Biochemist: A phenylalanine stands out on a strand of this site, just ahead of a tail ending in two glycines. The target is the thiamine biosynthesis protein ThiS from an unclassified Saccharospirillum, and the binder is an antibody Fv.

Target sequence: MALFVNGEVVQLDSGTTLAALMNERYGERDNMAVALNRMVVPRADWARTELNQADRLDVFHAVAGG

Starting binder: VH: EVQLVESGGGLVQPGGSLRLSCATSGFTSDVYSESWVRQPPGKALEWLGFIFTYGDSGTTEYSASVKGRFSISRDNSQSILYLQMNTLRAEDSATYYCARVDYRRGTPGYWGQGTSVTVSS VL: DIVMTQSPSSLAVSAGEKVTMSCKSSQSVYDDFYDADALAWYQQKPGQSPKLLIYWASNRESGVPDRFTGSGSGTDFTLTINGVQAEDLAVYYCKQSVSLTTFGGGTKLELK

This is the structural model for those sequences.
């Protein structure tokens, strides 16, 4: 499937979770936030959030220390 | 219009506590980071910590110099950022600023005017 | 912790001269999430709050005159003022934000 991460097209396997995408692409990093189709997804929900074709993700990192 | 306004500074004895407030207004994002930065008279800026807010959640990080003594919190409904300062020492005397990060810039672009804290017998 | 070393600690120049000041970090300040050096320059005039001048090493903040130029990469950064004016009297701080946040000690600019 194809979806958008910060405007970039990303190819993923069907059934990929948000947690899997975040871990693969960014590793384990604190102070990350994600909006899926303009809705903030709390970090506790990432593992149970499945991604779909043409989803739009906006990913934020608090630049360490601000 | 975007604003940050610090308050709550004053004179306090060593070992005492003080809570600073930073009223924020004019911001529209649900994802943001806010920092506390201090400056002793005639000295350099020193970052103290931040709160990273996203939706109803938030996380904090602190500099080693204040970790365990200071804590950062936020009342999201009132848009007020707090700095709780405990076990104050003379070297904590400074002007305290709050600041807000714009993620396009990756650094604080909005600063308050500061509030003064003096720790003295 | 990343140590930010600014030099010189102070300098005095005549109006219209070119000023160059250095900021060196003890480690790379490259941020792989943003693909850029997380290095900023702040101006602080007497009695005022810090004002952002330069972000991501070389981008001027809106409203900052084009006489201010940020350059450098990795661990070695420079702020240049091409044609110093009286209102540029301030202390200039660099700041990294790739690993927590650390300010440099500042460079004080004076006019003679």
């Amino acid at each position: 499937m194809a979806l958008f991460v910060n405007g970039e097209v990303v190819q993923l396997d069907s059934g990929t979770t948000l947690a899997a995408l975040m871990n693969e692409r960014y590793g384990e990093r604190d102070n990350m936030a994600v909006a899926l189709n303009r809705m903030v997804v709390p970090r506790a929900d990432w593992a149970r959030t499945e991604l779909n074709q043409a989803d739009r993700l906006d990913v934020f990192h608090a630049v360490a220390g601000g | 219009e975007v604003q940050l306004v610090e308050s709550g500074g004053g004179l306090v004895q060593p070992g005492g506590s003080l809570r600073l407030s930073c009223a924020t207004s004019g911001f529209t994002s649900d994802v943001y980071s806010e920092s506390w930065v201090r400056q002793p008279p005639g000295k350099a800026l020193e970052w103290l910590g931040f709160i990273f807010t996203y939706g109803d959640s938030g996380t904090t990080e602190y500099s080693a110099s204040v970790k365990g003594r200071f804590s950062i919190s936020r009342d999201n409904s009132q848009s007020i950022l707090y700095l709780q300062m405990n076990t104050l020492r003379a070297e904590d005397s400074a002007t305290y600023y709050c600041a807000r990060v714009d993620y396009r810039r990756g650094t604080p672009g909005y600063w308050g005017q500061g509030t003064s804290v003096t720790v003295s017998s | 912790d990343i140590v930010m070393t600014q030099s010189p600690s102070s300098l005095a120049v005549s109006a219209g001269e070119k000023v160059t000041m250095s900021c060196k970090s003890s480690q790379s300040v490259y941020d792989d999430f943003y693909d850029a050096d997380a290095l900023a320059w702040y101006q602080q005039k007497p009695g005022q709050s810090p004002k952002l001048l330069i972000y991501w090493a070389s981008n001027r903040e809106s409203g900052v005159p084009d006489r201010f130029t940020g350059s450098g990469s990795g661990t070695d950064f420079t702020l240049t003022i091409n044609g110093v004016q009286a209102e540029d009297l301030a202390v200039y701080y660099c700041k990294q934000s790739v690993s927590l946040t650390t300010f440099g000690g500042g460079t004080k600019l004076e006019l003679k």

Structural biologist: Every structure and outcome here is a model's prediction, plausible but unmeasured. Binder residues carry HC or LC, for heavy or light chain, numbered sequentially along each; unprefixed residues are the target's. That phenylalanine, F60, initially touches HC V31 and LC F33, while LC D32 forms a salt bridge with R29.

Biochemist: Is binding lower or higher after HC G58->S + HC R104->Y + HC R105->D?

Structural biologist: Higher, by prediction, making this the running best. None of the old residues holds a steady contact. In a shifted pose, HC S58 grazes V40, HC Y104 grazes F60, and HC F52 gains packing on both. Removing positive charge from CDR-H3 may help, but no swap is isolated.

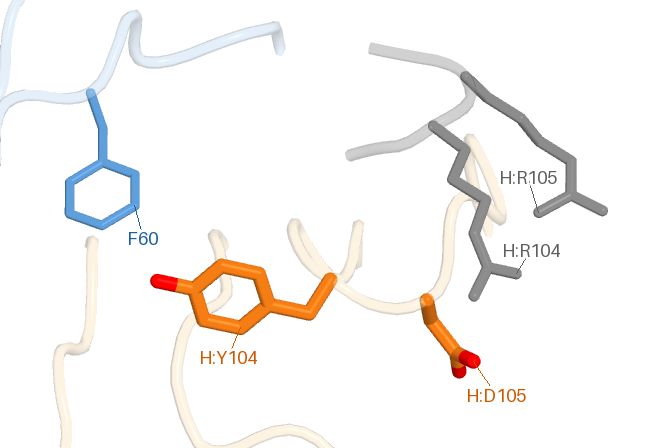
HC R104->Y and HC R105->D near F60, the old binder overlaid on the new pose, with old side chains gray, new ones orange and target residues blue. In every panel, a dashed line is a polar contact in that particular model; the discussion ignores those that don't recur across predictions.

Biochemist: Is HC F52->M + HC Y104->F worth it?

Structural biologist: Probably not; binding is predicted to fall sharply. HC F52 in CDR-H2 rests on A33, V40 and F60, and flexible methionine may replace its flat ring poorly. The variant has no reliable pose, so that remains a guess.

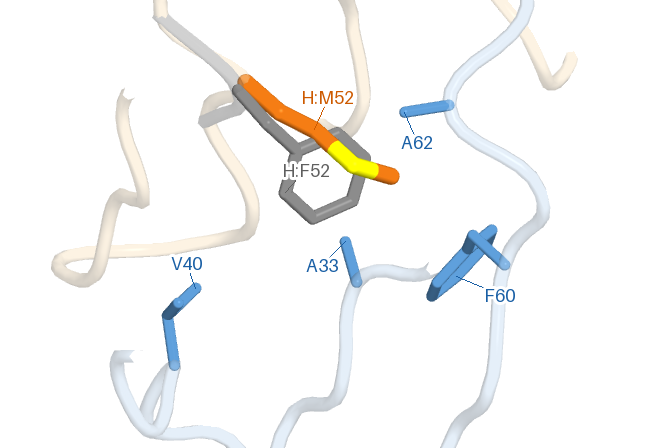
HC F52->M overlaid on the earlier pose, with A33, V40, F60 and A62.

Biochemist: What consequence does HC S33->T + HC Y103->L have?

Structural biologist: Predicted binding becomes stronger, and both swaps stay. HC S33 in CDR-H1 only brushes V63, whereas threonine packs on A62 and hydrogen-bonds to its backbone. HC L103 gives up the tyrosine's backbone bonds to H61 and V63 but covers F60 and A62. Snugger nonpolar packing may outweigh that loss.

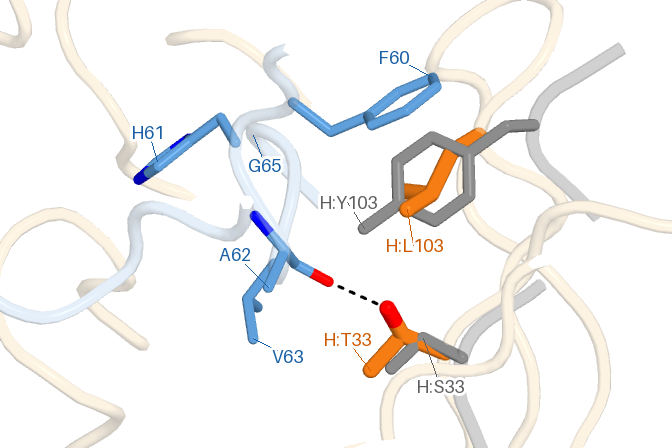
HC Y103->L and HC S33->T beside F60, H61, A62, V63 and G65.

Biochemist: Does HC S57->Y + LC D32->W retain, exceed or fall short of the running best's binding?

Structural biologist: It falls short in the model. HC Y57 still touches V40 but lacks the serine's bond to its backbone. LC W32 lies against Y26 and R29, sacrificing the salt bridge, and the pose moves. Added bulk apparently fails to repay those polar contacts.

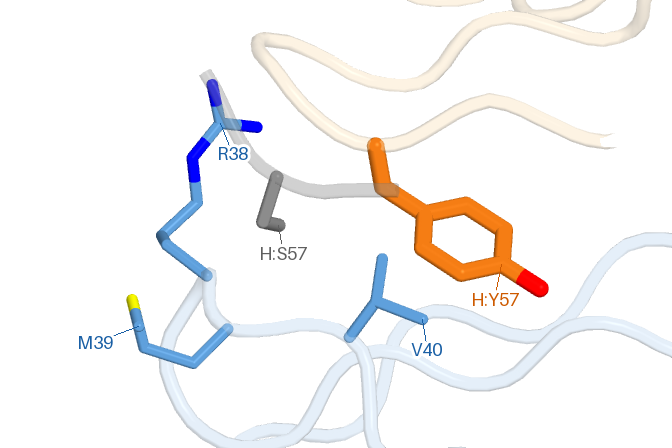
HC S57->Y near R38, M39 and V40.

Biochemist: Does HC S58->T + LC Y55->F give better affinity?

Structural biologist: No, poorer predicted affinity. HC position 58 skims V40 either way, and framework LC position 55 stays at the fringe of the glycine tail. The contacts don't explain the drop.

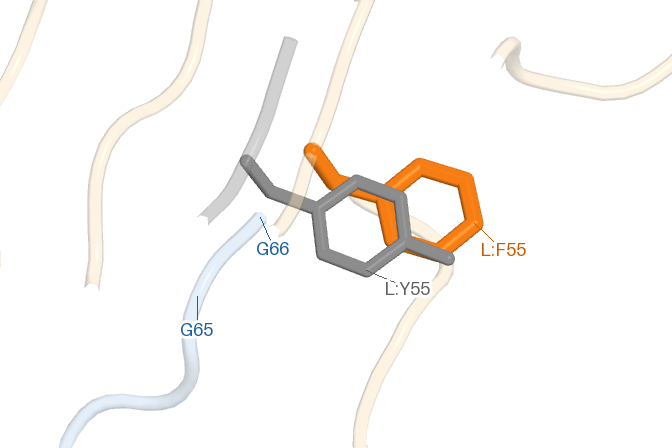
LC Y55->F beside G65 and G66.

Biochemist: Does the LC Y34->H + LC L39->A variant lose affinity?

Structural biologist: No, computed affinity is about preserved, and the running best stands. In CDR-L1, histidine keeps the tyrosine's packing on H61 without its backbone hydrogen bond, while LC A39 newly brushes G65. That bond may be dispensable, or offset by LC L52 meeting G66.

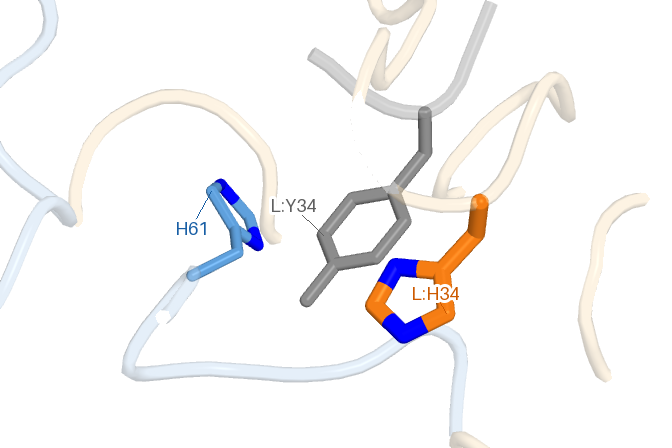
LC Y34->H against H61.

Biochemist: Does binding go up or down with HC S57->Y + HC L103->V?

Structural biologist: Far down, the model says. HC Y57 leaves V40 for P42, again without the backbone bond. The shorter HC V103 reaches F60 but not A62, and HC T33 loses A62 as the pose shifts. Both trials with HC Y57 fare poorly, hinting that a small polar residue suits that spot.

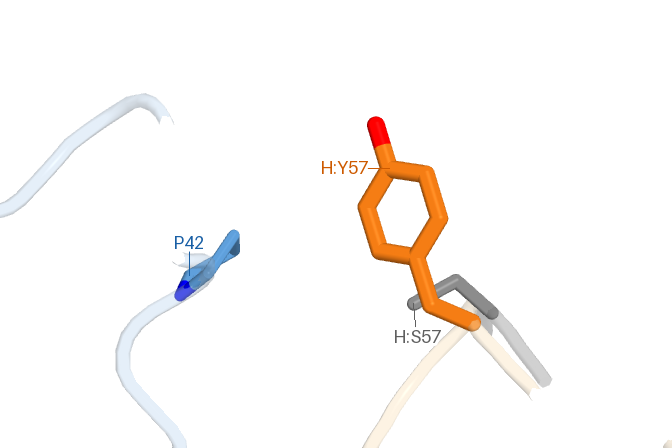
HC S57->Y near P42, the old binder overlaid on the new pose.

Biochemist: Would HC G106->F + LC A38->L be worthwhile?

Structural biologist: Probably, yes. A gain is predicted, and this becomes the running best. Neither original residue has a steady contact; now HC F106 packs on V63 and LC L38 lightly touches it. The binder resettles, with HC T33 moving its backbone bond from A62 to V63 and HC W47 meeting A64. Enclosing the nonpolar valine plausibly explains the gain.

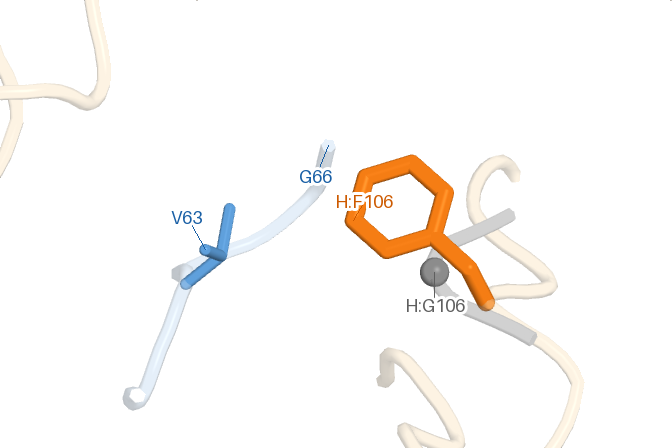
HC G106->F with V63 and G66, the old binder overlaid on the new pose.

Biochemist: What does HC T33->P + HC T59->I + HC Y104->N do to binding?

Structural biologist: It becomes much weaker in the prediction. Proline abandons A62 and V63, and isoleucine cannot make HC T59's hydrogen bond to N31. HC Y104, by now lying across R38, D58 and F60, gives way to an asparagine with no lasting contact. The pose shifts, and any of these losses could matter.

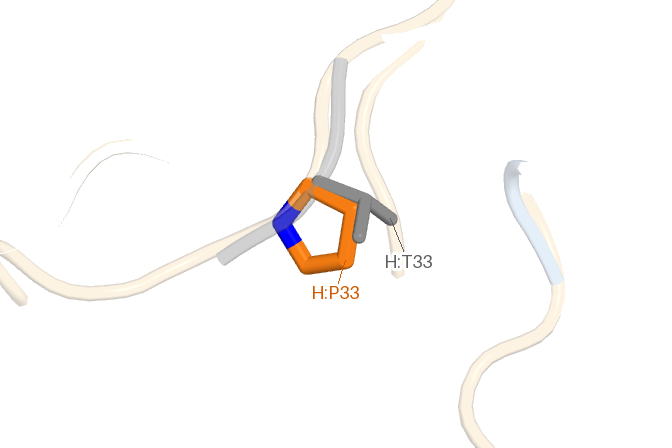
HC T33->P, the old binder overlaid on the new pose, with no target residue close enough to draw.

Biochemist: How does HC F50->L + LC Y34->L + LC T101->L compare with the running best?

Structural biologist: Its predicted binding falls short. HC F50 spans N31, A62 and A64, whereas leucine merely grazes V63. LC L34 keeps H61 packing but loses the backbone bond. LC L101 gains packing on V63, yet HC T33 slips off that residue in the altered pose.

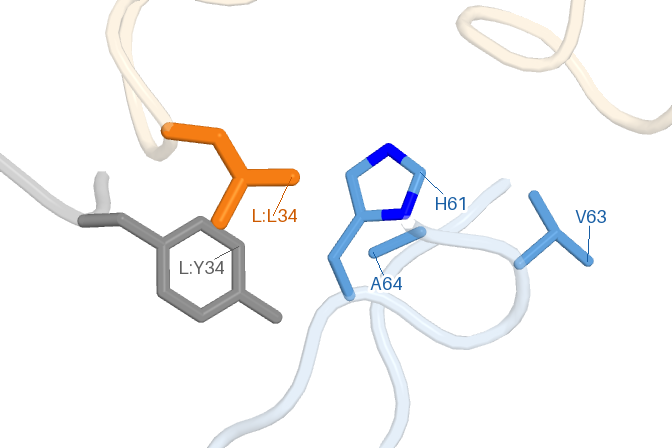
LC Y34->L beside H61, V63 and A64.

Biochemist: Is affinity better with HC F52->Y + HC Y104->L + LC S97->H?

Structural biologist: No, it is modelled as far poorer. HC Y52 keeps A33 and reaches F60 but loses N31, M32 and A62, perhaps because its hydroxyl fits badly. HC L104 retains only F60, and LC H97 forfeits the serine's bond to the A64 backbone.

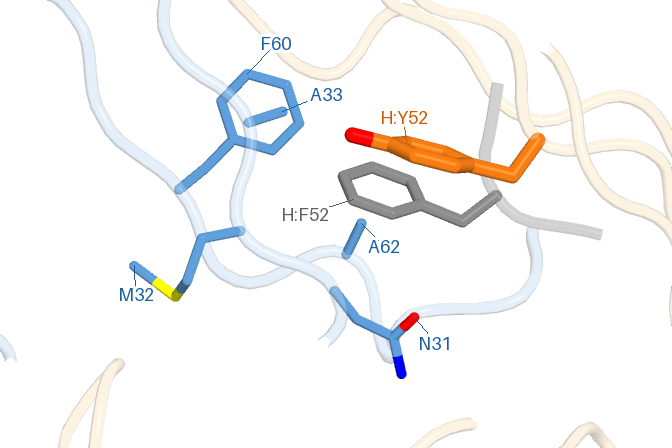
HC F52->Y with N31, M32, A33, F60 and A62.

Biochemist: Does HC F52->V + HC P108->R cost affinity?

Structural biologist: Yes, a large loss is predicted. Valine touches A33 and A62 but no longer N31 or M32, and arginine loses the proline's faint contact with G66. The pose shifts, pulling HC T33 off V63. Methionine, tyrosine and valine at HC position 52 all accompany steep drops, suggesting phenylalanine fits best, though each comes with other swaps.

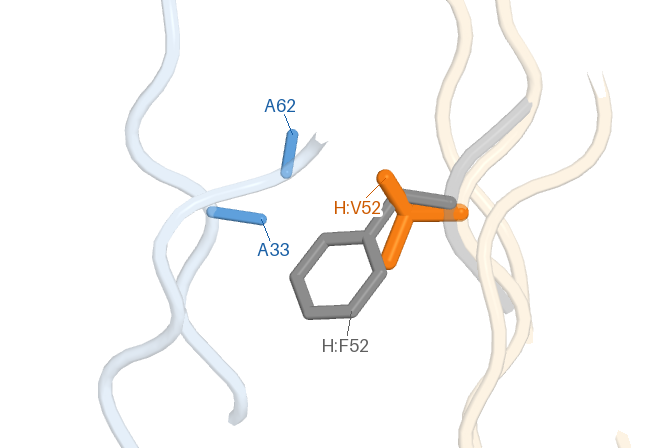
HC F52->V near A33 and A62, the old binder overlaid on the new pose.

Biochemist: Is binding higher or lower after HC D30->L + HC F106->G + LC Y34->K?

Structural biologist: Lower, as computed. HC L30 loses a glancing contact with V40. Glycine removes the ring from V63, while LC K34 keeps only packing on H61, without the backbone bond or V63. HC T33 also leaves V63 as the pose moves, so uncovering that valine is a likely cause.

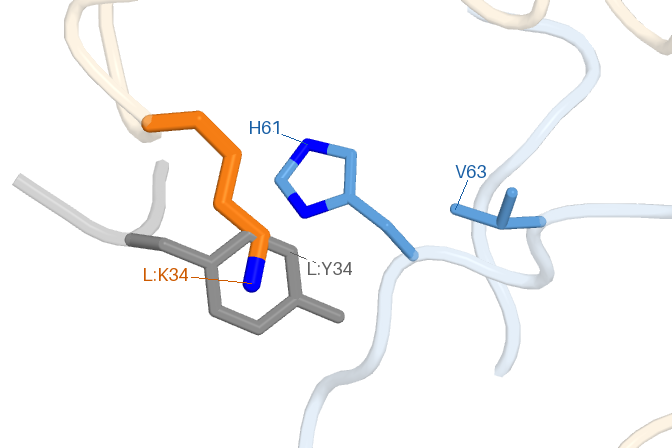
LC Y34->K near H61 and V63.

Biochemist: Is HC Y54->L + LC D32->E + LC F33->W worth making?

Structural biologist: Probably not; expected binding drops steeply. HC L54 trades A33 and V40 for R38 and F60. LC E32 preserves the R29 salt bridge, making it a less likely culprit. LC W33 keeps Y26, M32 and V59 but loses F60 and H61, so the larger ring may sit poorly there.

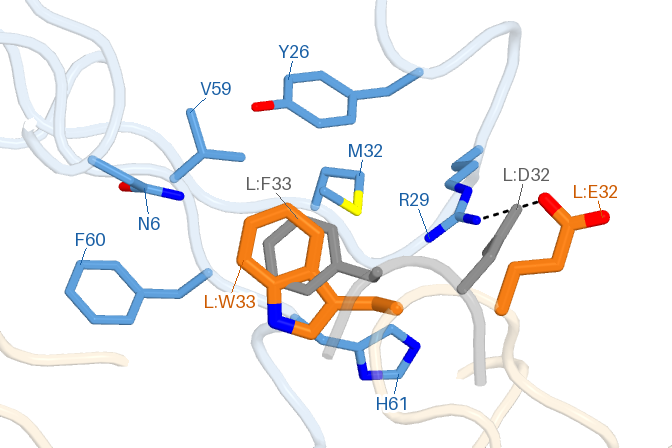
LC F33->W and LC D32->E with N6, Y26, R29, M32, V59, F60 and H61.

Biochemist: What follows from HC S58->G + HC L103->E + LC Y34->F?

Structural biologist: Much weaker predicted binding. HC position 58 makes no steady contact either way, and LC F34 keeps its packing without the H61 bond. HC E103 bonds to the V63 backbone but leaves F60, while HC T33 loses A62 and V63. A charge on this nonpolar patch is probably costly.

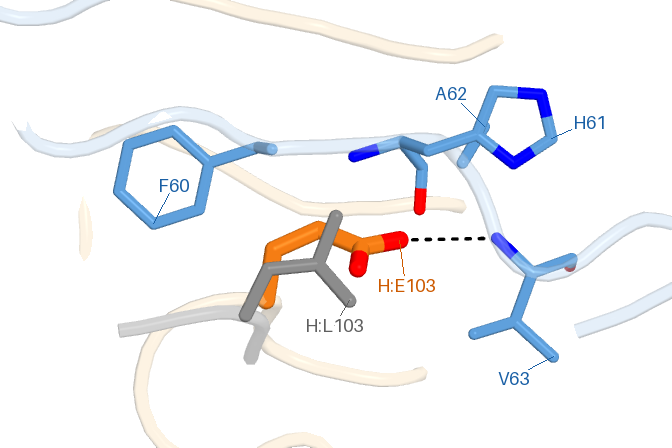
HC L103->E among F60, H61, A62 and V63.

Biochemist: Does HC S35->G + HC F50->P match, beat or trail the running best?

Structural biologist: It trails far behind in the model. Glycine drops a slight contact with A64, and proline only brushes V63 where the ring covered N31, A62 and A64. Both swaps could also destabilize the antibody's strands, which might explain the shifted pose and the packing lost by HC T33, HC W47 and HC F52.

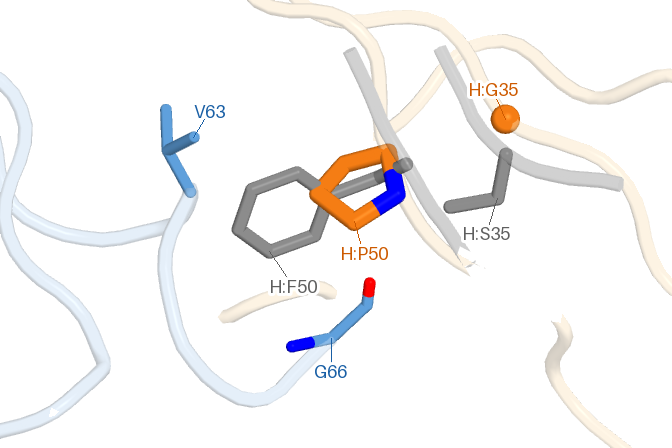
HC F50->P and HC S35->G with V63 and G66, the old binder overlaid on the new pose.

Biochemist: Which design comes out best overall?

Structural biologist: The one carrying HC S33->T + HC G58->S + HC Y103->L + HC R104->Y + HC R105->D + HC G106->F + LC A38->L. It is predicted to bind far better than the start, with moderate confidence in its interface.

Final binder: VH: EVQLVESGGGLVQPGGSLRLSCATSGFTSDVYTESWVRQPPGKALEWLGFIFTYGDSSTTEYSASVKGRFSISRDNSQSILYLQMNTLRAEDSATYYCARVDLYDFTPGYWGQGTSVTVSS VL: DIVMTQSPSSLAVSAGEKVTMSCKSSQSVYDDFYDADLLAWYQQKPGQSPKLLIYWASNRESGVPDRFTGSGSGTDFTLTINGVQAEDLAVYYCKQSVSLTTFGGGTKLELK

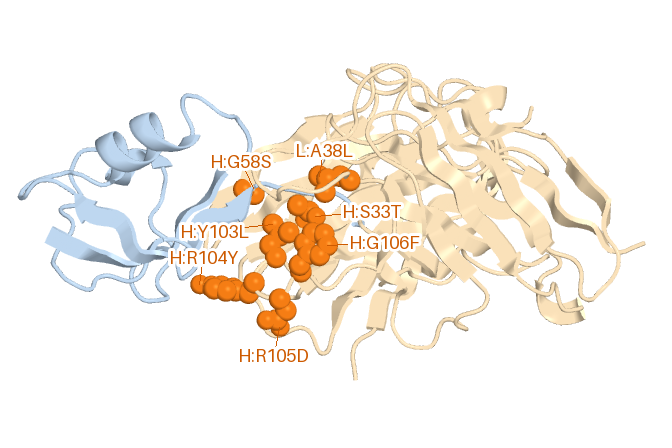
The whole final complex, target pale blue and binder pale orange, with side chains that differ from the start as orange spheres.

Biochemist: So what does this target want from a binder?

Structural biologist: The predictions favor nonpolar cover from F60 to A64: leucine at HC 103 and tyrosine at HC 104 over F60, and phenylalanine at HC 106 on V63. They favor keeping HC F50, HC F52 and HC Y54 across the surface formed by N31, A33, V40 and A62, and LC F33 between Y26 and H61.

Small hydroxyl residues suit the polar partners, with HC T33 on the V63 backbone, LC S97 on the A64 backbone and HC T59 on N31, while an acid at LC 32 suits R29. LC 34 appears to tolerate histidine.

The predictions disfavor replacing those phenylalanines, tyrosine at HC 57, charge or a shorter side chain at HC 103, and proline at HC 33 or HC 50. Since every trial combines swaps, each individual preference remains an inference.